A glutamate on an acid-rich helix was the most distinctive residue of this binding site, with an antibody loop gathered around it. The target was a metanogen output domain-containing protein from Syntrophoarchaeum, possibly a single domain of it, and the binder was an antibody Fv.

Target sequence: MERSRRFAREWRSIGLAKRMKWRQEKGDGMVSLITAKIVEAFGENGLDVLSAAYEEKGEEDGSKIAESLNIERADLHSAVSVIEALCIIFGIDSNFKEEGGRMTLKLDACPFEYILTLYRESLCIYYVQGLVHAINPCVKVKIVKKICEGGDHCLFQFTLSSDENASDRV

Starting Fv: VH: QVQLQETGGGLVQPGASMKLSCKASGFLLRKYNMYWVRQRPGQGLEWVAWITKFGSVSDYNDKVKGRATITRDTSSNTAYLQMSSLTSEDTAVYYCARNDGLFLYWGQGTTVTVSS VL: DIVLTQTPLTLPVSPGQRATISCRASQSLLDSGRNFLQWYQQKPGQPPKLLVYWATNLQSGVPARFSGSGSGTDFTLTIHPVEPEDFATYFCQQSLLMRLTFGGGTKLEIK

The predicted pose of the binder on its target:
Amino acid sequence: MERSRRFAREWRSIGLAKRMKWRQEKGDGMVSLITAKIVEAFGENGLDVLSAAYEEKGEEDGSKIAESLNIERADLHSAVSVIEALCIIFGIDSNFKEEGGRMTLKLDACPFEYILTLYRESLCIYYVQGLVHAINPCVKVKIVKKICEGGDHCLFQFTLSSDENASDRV
Amino acid sequence: QVQLQETGGGLVQPGASMKLSCKASGFLLRKYNMYWVRQRPGQGLEWVAWITKFGSVSDYNDKVKGRATITRDTSSNTAYLQMSSLTSEDTAVYYCARNDGLFLYWGQGTTVTVSS
Amino acid sequence: DIVLTQTPLTLPVSPGQRATISCRASQSLLDSGRNFLQWYQQKPGQPPKLLVYWATNLQSGVPARFSGSGSGTDFTLTIHPVEPEDFATYFCQQSLLMRLTFGGGTKLEIK
């Protein structure tokens, strides 16, 4: 009891920066562990469930941001602006460029605390897809460069596609 | 093949409720936003409601807001539209449509007739 | 909401002739070089069928005699030459706003 009270006082006296560093280093690894165990146990079926879960969360967050910002337009810039707003809200350094019907997002640090690379998959694309598909499901999302694969930044590309040429399987 | 089939139409009394179903086959409902669109006799098309892939958000035409509920059930690959307090202005053919920005696939429609 | 006004309401034409259908939007549908307007064909007892998307792009499987043109607030669907199977009702639709709206329709009739 005495040691527990002293330890709590010492943590209260530690500045915000040191507490935030401890959270970053010892942060919630629960999501990473659960992800790894599900993929280990169920393989591709597990990855499909996780992908859907990330996309569903992205849709939820994107829809709330769109509502808060009164986004009514379904164009590419409006859809991607949901991501820009998210980056501003959470203090994520980001660079957006628009060129010839394409938008790109550059991130110099991974905001997702790195997903395990058991299958070398970046599940963040499904979260990002959910964000923009809350506005326009015709937006195609591609990651062309990844920090988690050794890059110095992540680069996402966004375009509008009119053709749903690939048919769904039953 | 890709198909949407609406059911649940018919003759109803003013003030009654209805529940329309839209069963998808040949594709997974969870991959698409879904719309209900209606066409009153001799009139144009009017969206009624839409719901996102995962059901996180839904929205309604002002004419039905407060008395309509759109839902989806991914386990049965089916979307639903419930409406209450029906009036003669709700008499229409009701279509469900898979929305990927272009309405590439429409159902065949189900007719709802509200008459006294 | 964006209001779409179609003219004419009824368009009588003979097979082999040119049909021209107009759609006017209450605000510009142009954004970053793209017009968010679609054209649909509807035959009696059938659901609508997509013909043209983003004002000028012909949907796969639609005959080349259909074409879309226009930009901003004024759009045109042209059918040339009109074939017997083209007698139907045609609707424009905007997708610039998530709350989608449709034009009132133009009935193409045999003259």

Every structure and effect described here came from computational prediction, and none was measured. Numbering is sequential along each chain; binder residues carry VH or VL, and all others belong to the target.

The glutamate, Glu59, accepted hydrogen bonds from side chains and backbone in CDR-H2. VL lay against the loop from Glu72 to Asp75 and the stretch from Leu160 to Ser162. Each mutant was made from, and compared with, the reference: the best design up to that point, initially the starting Fv.

## Mutant 1: VL Trp54

VL p.Trp54Leu, in CDR-L2, underperformed the reference in silico by a wide margin. The tryptophan had rested against Leu160, Ser161 and Ser162, whereas the mutant could not be placed on the target with confidence. Leucine is also hydrophobic, but it probably could not cover the surface spanned by the broad indole ring.

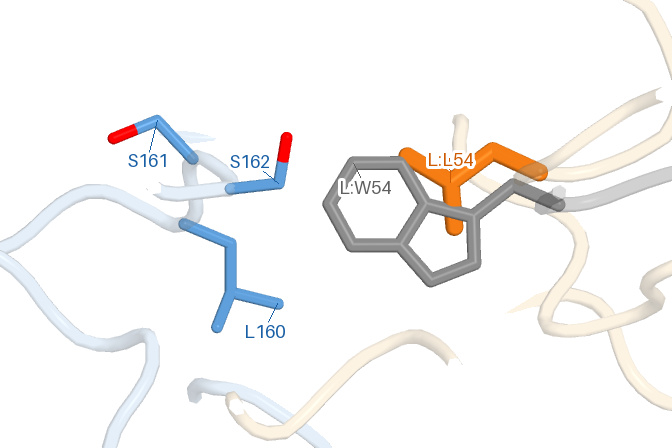
VL p.Trp54Leu is shown with Leu160, Ser161 and Ser162, with the old side chain gray, the new one orange and target residues blue. Each close-up shows one of several predicted models, with close polar atoms joined by dashes; the text follows the consensus of the predictions, so the two can differ.

## Mutant 2: VH Leu28

With VH p.Leu28Gln in CDR-H1, the Fv greatly underperformed in silico. The leucine had only grazed Asp168, and no reliable complex emerged for the glutamine. So marginal a contact did not explain the loss; the leucine may have supported the shape of its own loop.

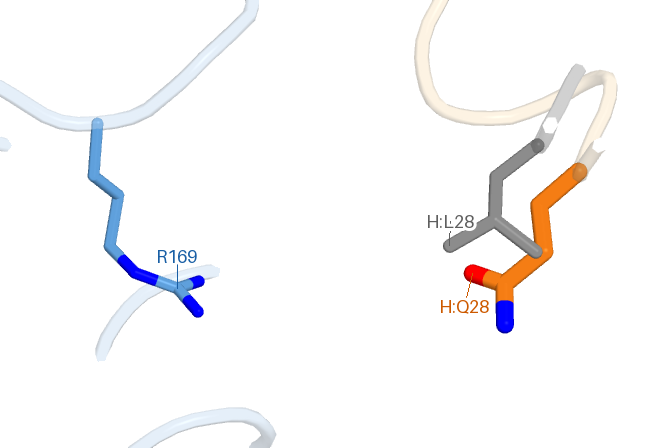
VH p.Leu28Gln is shown with target Arg169.

## Mutant 3: VH Gly26 and VL Ser32

The pair VH p.Gly26Ala and VL p.Ser32Arg underperformed in silico. VH Gly26 in CDR-H1 had scarcely reached Arg169, while VL Ser32 in CDR-L1 had hydrogen-bonded to Glu98. The mutant's binding mode was uncertain. Arginine might have been too long for the serine's place, or alanine might have restricted a flexible backbone, but the effects could not be separated.

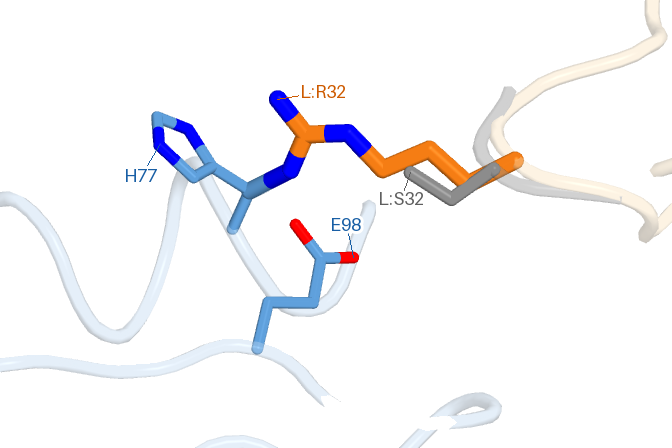
VL p.Ser32Arg is shown with target His77 and Glu98.

## Mutant 4: VL Leu96

VL p.Leu96Tyr, in CDR-L3, underperformed severely in silico. The leucine had packed against Arg73 and made a backbone-to-backbone hydrogen bond with Ala74. The tyrosine mutant had no dependable predicted arrangement, so any explanation was tentative: a large, rigid ring may not have fitted where the two backbones approached so closely.

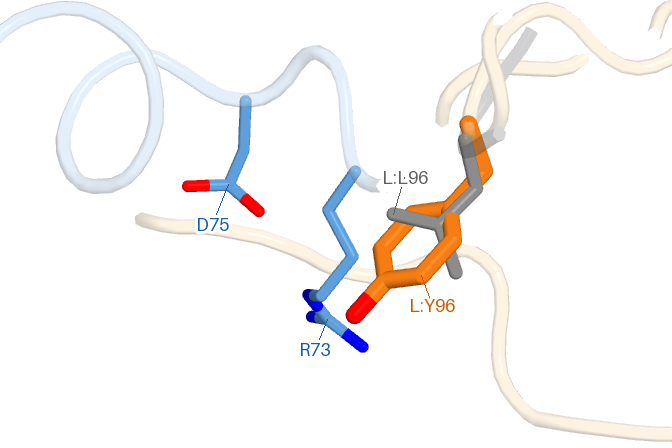
VL p.Leu96Tyr, laid onto the earlier design's pose, is shown with target Arg73 and Asp75.

## Mutant 5: VL Ser32 and Ser95

Combining VL p.Ser32Asp with VL p.Ser95Ala gave a mutant that markedly underperformed in silico. VL Ser95 in CDR-L3 had only brushed Ala74, and the new contacts could not be assigned reliably. Aspartate at VL 32 would have replaced a hydrogen-bond donor to Glu98 with a like charge. Since the arginine mutant had also lost, a small neutral hydroxyl may have suited this position, although both tests included a second substitution.

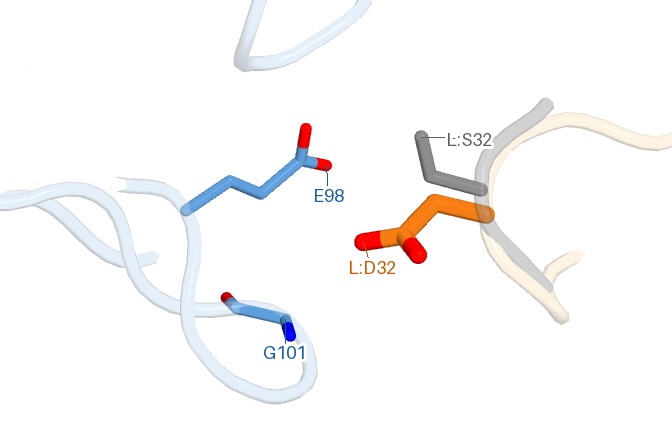
VL p.Ser32Asp is shown with target Glu98 and Gly101.

## Mutant 6: VH Asn33 and Ser56

VH p.Asn33Ser and VH p.Ser56Thr together underperformed the reference in silico. VH Asn33 in CDR-H1 had lain at the fringe of His133 and Pro137, while VH Ser56 in CDR-H2 had hydrogen-bonded to Glu59 and packed against it and Glu60. The prediction did not settle on a trustworthy complex. Threonine keeps the hydroxyl, but its branching may have disturbed the loop; shortening VH 33 could equally have been responsible.

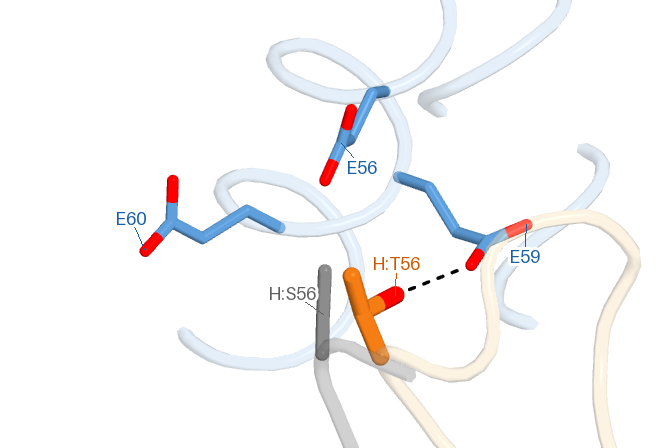
VH p.Ser56Thr is shown with target Glu56, Glu59 and Glu60.

## Mutant 7: VH Leu28 and Arg98

The double substitution VH p.Leu28Pro and VH p.Arg98Pro underperformed heavily in silico. Both original residues had been close to Asp168, and the arginine, at the base of CDR-H3, had also skimmed Glu164. The mutant's position on the target was unresolved. Proline restricts the backbone and removes its amide hydrogen, so distortion of either loop seemed likelier than a cost from losing such faint contacts.

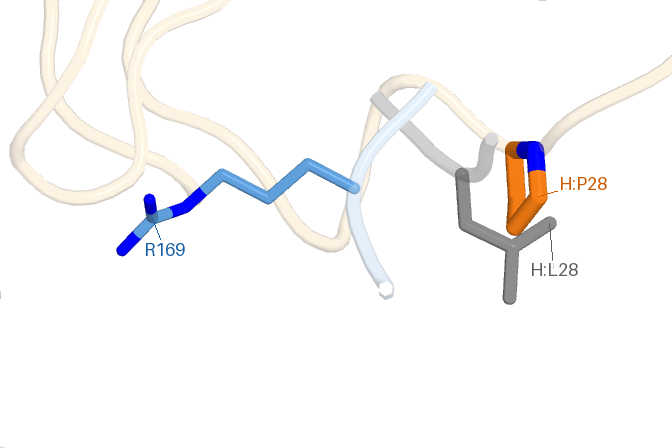
VH p.Leu28Pro is shown with target Arg169.

## Mutant 8: VL Asp31

VL p.Asp31Ser, in CDR-L1, outperformed the reference in silico by a wide margin. The aspartate had formed a salt bridge with Arg73 but had also pressed against the like-charged Asp75. Serine gave up the salt bridge, kept the packing and hydrogen-bonded to Asp75. Elsewhere, VL Trp54 gained contact with Cys138, and VL Met98 with Ala74.

Turning repulsion into a hydrogen bond apparently outweighed the lost ion pair, which illustrates why a charge must be judged against all its neighbors. This mutant became the reference.

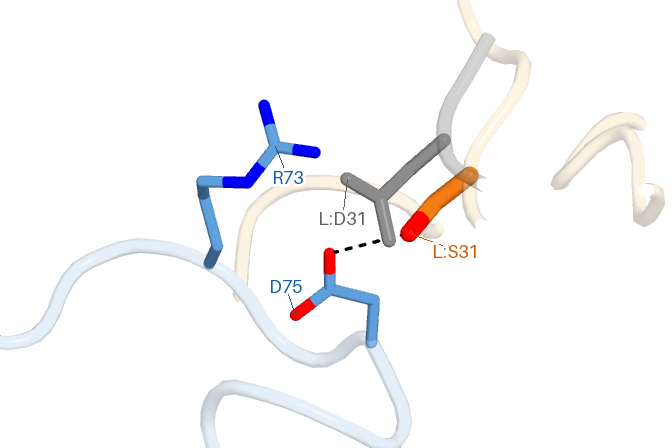
VL p.Asp31Ser is shown with target Arg73 and Asp75.

## Mutant 9: VH Val57 and Gly101

The mutant carrying VH p.Val57Ile and VH p.Gly101Ser matched the reference in silico. In CDR-H2, isoleucine packed against Ser63 just as valine had. In CDR-H3, the glycine's glancing contacts with Pro137 and Cys138 gave way to equally faint ones with Cys138 and Ser161 to Asp163. Neither larger side chain found a firm new partner, and the pair was not retained.

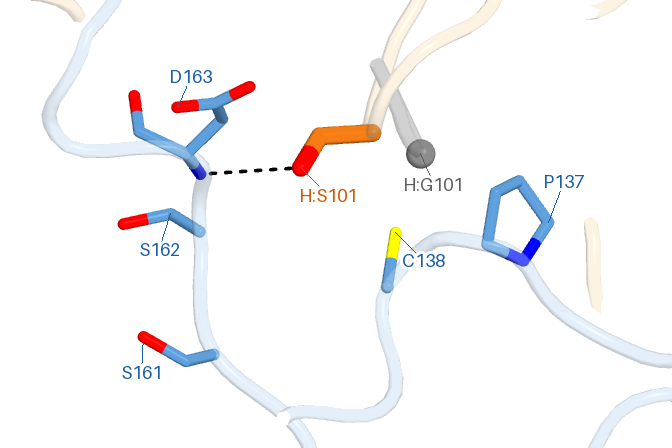
VH p.Gly101Ser is shown with target Pro137, Cys138, Ser161, Ser162 and Asp163.

## Mutant 10: VH Leu102

In CDR-H3, VH p.Leu102Arg outperformed the reference in silico. Leucine had hardly reached Cys138 and Ser162; arginine packed against both and against Glu164, and hydrogen-bonded to the Ser162 backbone. Its length and positive charge probably suited this acidic segment, although no salt bridge appeared.

New hydrogen bonds joined the backbones of VH Asp100 and Cys138, and linked VL Arg34 to the Leu160 backbone. In exchange, VL Tyr53 lost its hydrogen bond to Ser162, and packing loosened between VL Arg34 and Leu160 and between VL Met98 and Ala74. The arginine was carried forward in the new reference.

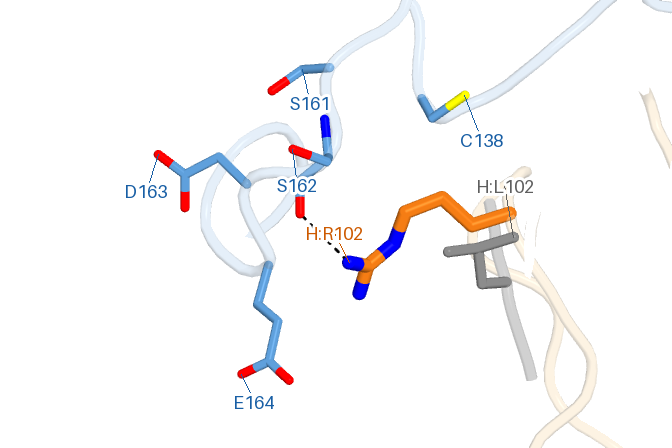
VH p.Leu102Arg is shown with target Cys138 and Ser161 to Glu164.

## Mutant 11: VH Asn33 and Phe54

Introduced together, VH p.Asn33His and VH p.Phe54Asp underperformed in silico. Histidine kept the asparagine's packing on Pro137 and added a hydrogen bond to the Ala134 backbone. In CDR-H2, the phenylalanine had lain across Glu55, Glu56 and Glu59; aspartate retained only the Glu59 packing and hydrogen-bonded to Ser63.

The surrounding contacts shifted as well: VH Thr52 let go of Glu59, and VH Lys53 moved its salt bridge from Glu55 to Glu59. Replacing a ring with a negative charge beside an acidic helix was the likelier cause, though it was not tested alone. Both substitutions were set aside.

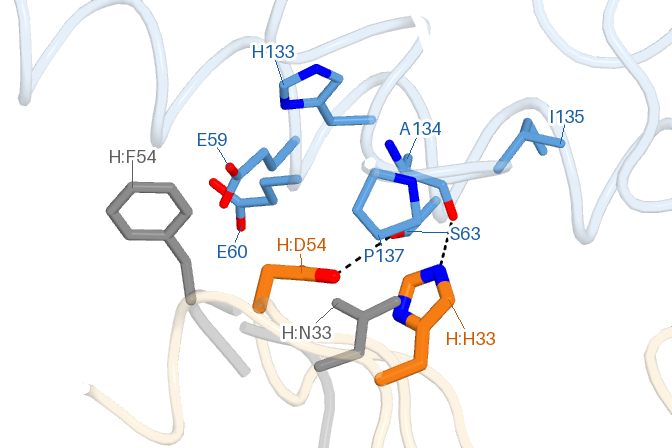
VH p.Phe54Asp and VH p.Asn33His are shown with target Glu59, Glu60, Ser63, His133, Ala134, Ile135 and Pro137.

## Mutant 12: VH Asn33 and Val57

Pairing VH p.Asn33His with VH p.Val57Ile produced an Fv that outperformed the reference in silico. Histidine again packed on Pro137, this time hydrogen-bonding to the His133 backbone. Isoleucine extended the valine's contact with Ser63 to include Glu67, and VH Tyr32 gained a hydrogen bond to Glu164.

Both larger side chains seemed to close gaps, but neither was tested alone, so the gain belonged to the pair. Both entered the new reference.

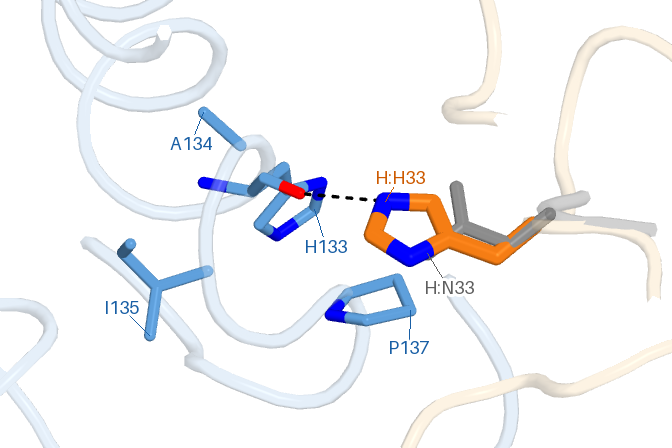
VH p.Asn33His is shown with target His133, Ala134, Ile135 and Pro137.

## Mutant 13: VH Ser56 and VL Arg34

VH p.Ser56Lys with VL p.Arg34Glu performed on a par with the reference in silico. Lysine formed a salt bridge with Glu56 and kept the backbone hydrogen bond to Glu59, but lost the serine's other hydrogen bonds to Glu59 and the Glu60 backbone. In CDR-L1, arginine had packed against Leu160 and bonded to its backbone, whereas glutamate merely skirted it. A gain might have masked a loss, or both substitutions might have been neutral. The reference was unchanged.

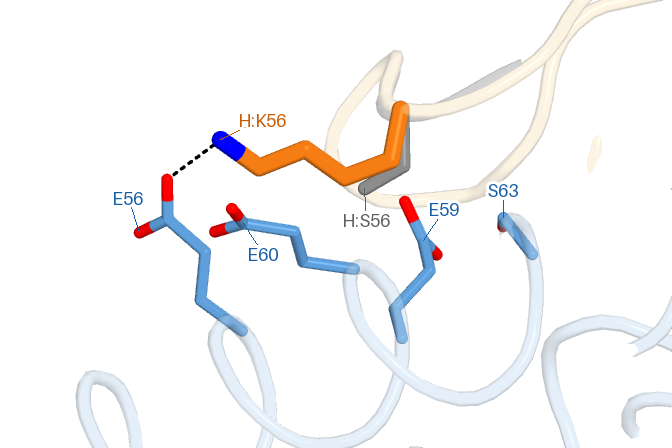
VH p.Ser56Lys is shown with target Glu56, Glu59, Glu60 and Ser63.

## Mutant 14: VH Ser56

Alone, VH p.Ser56Lys neither outperformed nor underperformed in silico. Lysine made the same exchange of hydrogen bonds for a Glu56 salt bridge, and VH Thr52 gained contact with Ala134. The trade was apparently even, and serine was kept. By comparison with the preceding mutant, VL p.Arg34Glu had cost little, at least alongside this lysine.

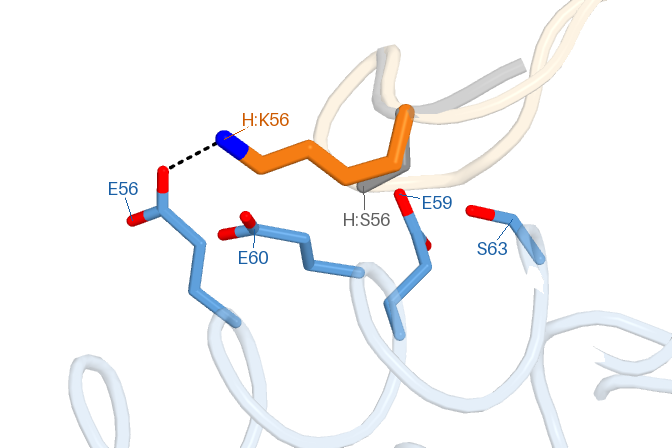
VH p.Ser56Lys, as a single substitution, is shown with target Glu56, Glu59, Glu60 and Ser63.

## Mutant 15: VL Leu96

VL p.Leu96Ile left performance in silico essentially level. Isoleucine preserved the Arg73 packing and the backbone hydrogen bond to Ala74, losing only the leucine's contact with Asp75. Set against the tyrosine result, this suggested that the position accepted a medium-sized aliphatic side chain of either shape. Leucine remained in place.

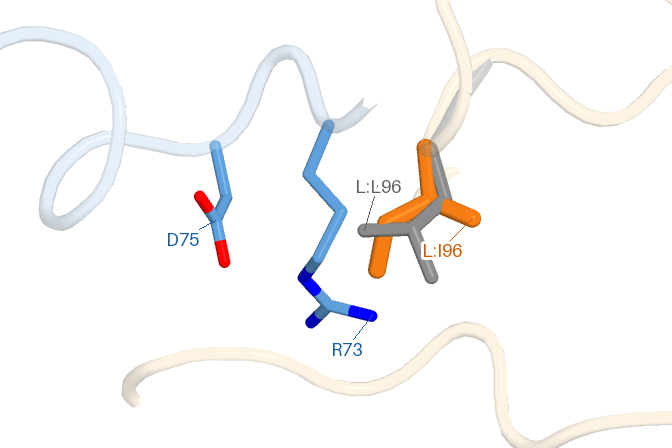
VL p.Leu96Ile is shown with target Arg73 and Asp75.

## The resulting Fv

Mutant 12 was the best design overall. It carried VL p.Asp31Ser, VH p.Leu102Arg, VH p.Asn33His and VH p.Val57Ile, far outperformed the starting Fv in silico and had a confidently predicted interface.

Final Fv: VH: QVQLQETGGGLVQPGASMKLSCKASGFLLRKYHMYWVRQRPGQGLEWVAWITKFGSISDYNDKVKGRATITRDTSSNTAYLQMSSLTSEDTAVYYCARNDGRFLYWGQGTTVTVSS VL: DIVLTQTPLTLPVSPGQRATISCRASQSLLSSGRNFLQWYQQKPGQPPKLLVYWATNLQSGVPARFSGSGSGTDFTLTIHPVEPEDFATYFCQQSLLMRLTFGGGTKLEIK

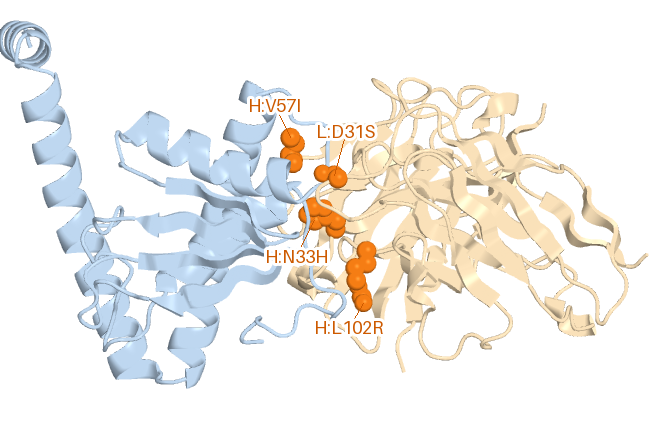
The whole final complex is shown with the target pale blue, the binder pale orange and side chains that differ from the start as orange spheres.

At the acidic helix, the predictions favored a CDR-H2 that surrounded Glu59 with hydrogen-bond donors, with VH Lys53 paired to Glu55 and the VH Phe54 ring lying along the helix. Serine and lysine served equally at VH 56. Histidine at VH 33, by His133 and Pro137, was favored jointly with isoleucine at VH 57, by Ser63 and Glu67.

Around Cys138 and Leu160 to Glu164, the predictions preferred a broad aromatic ring at VL 54 and a long, basic hydrogen-bond donor at VH 102. At the loop from Glu72 to Asp75, they favored a small neutral donor at VL 31 and leucine or isoleucine at VL 96, with the CDR-L3 backbone bonded to the target's.

The clearest things to avoid were aspartate at VL 31, leucine at VL 54, tyrosine at VL 96 and glutamine at VH 28. Paired substitutions argued less firmly against a charge at VL 32, an acid at VH 54 and prolines at VH 28 and 98. Overall, the predictions favored meeting this acidic surface with close packing and well-placed hydrogen-bond donors, while keeping the binder's carboxylates away from the target's.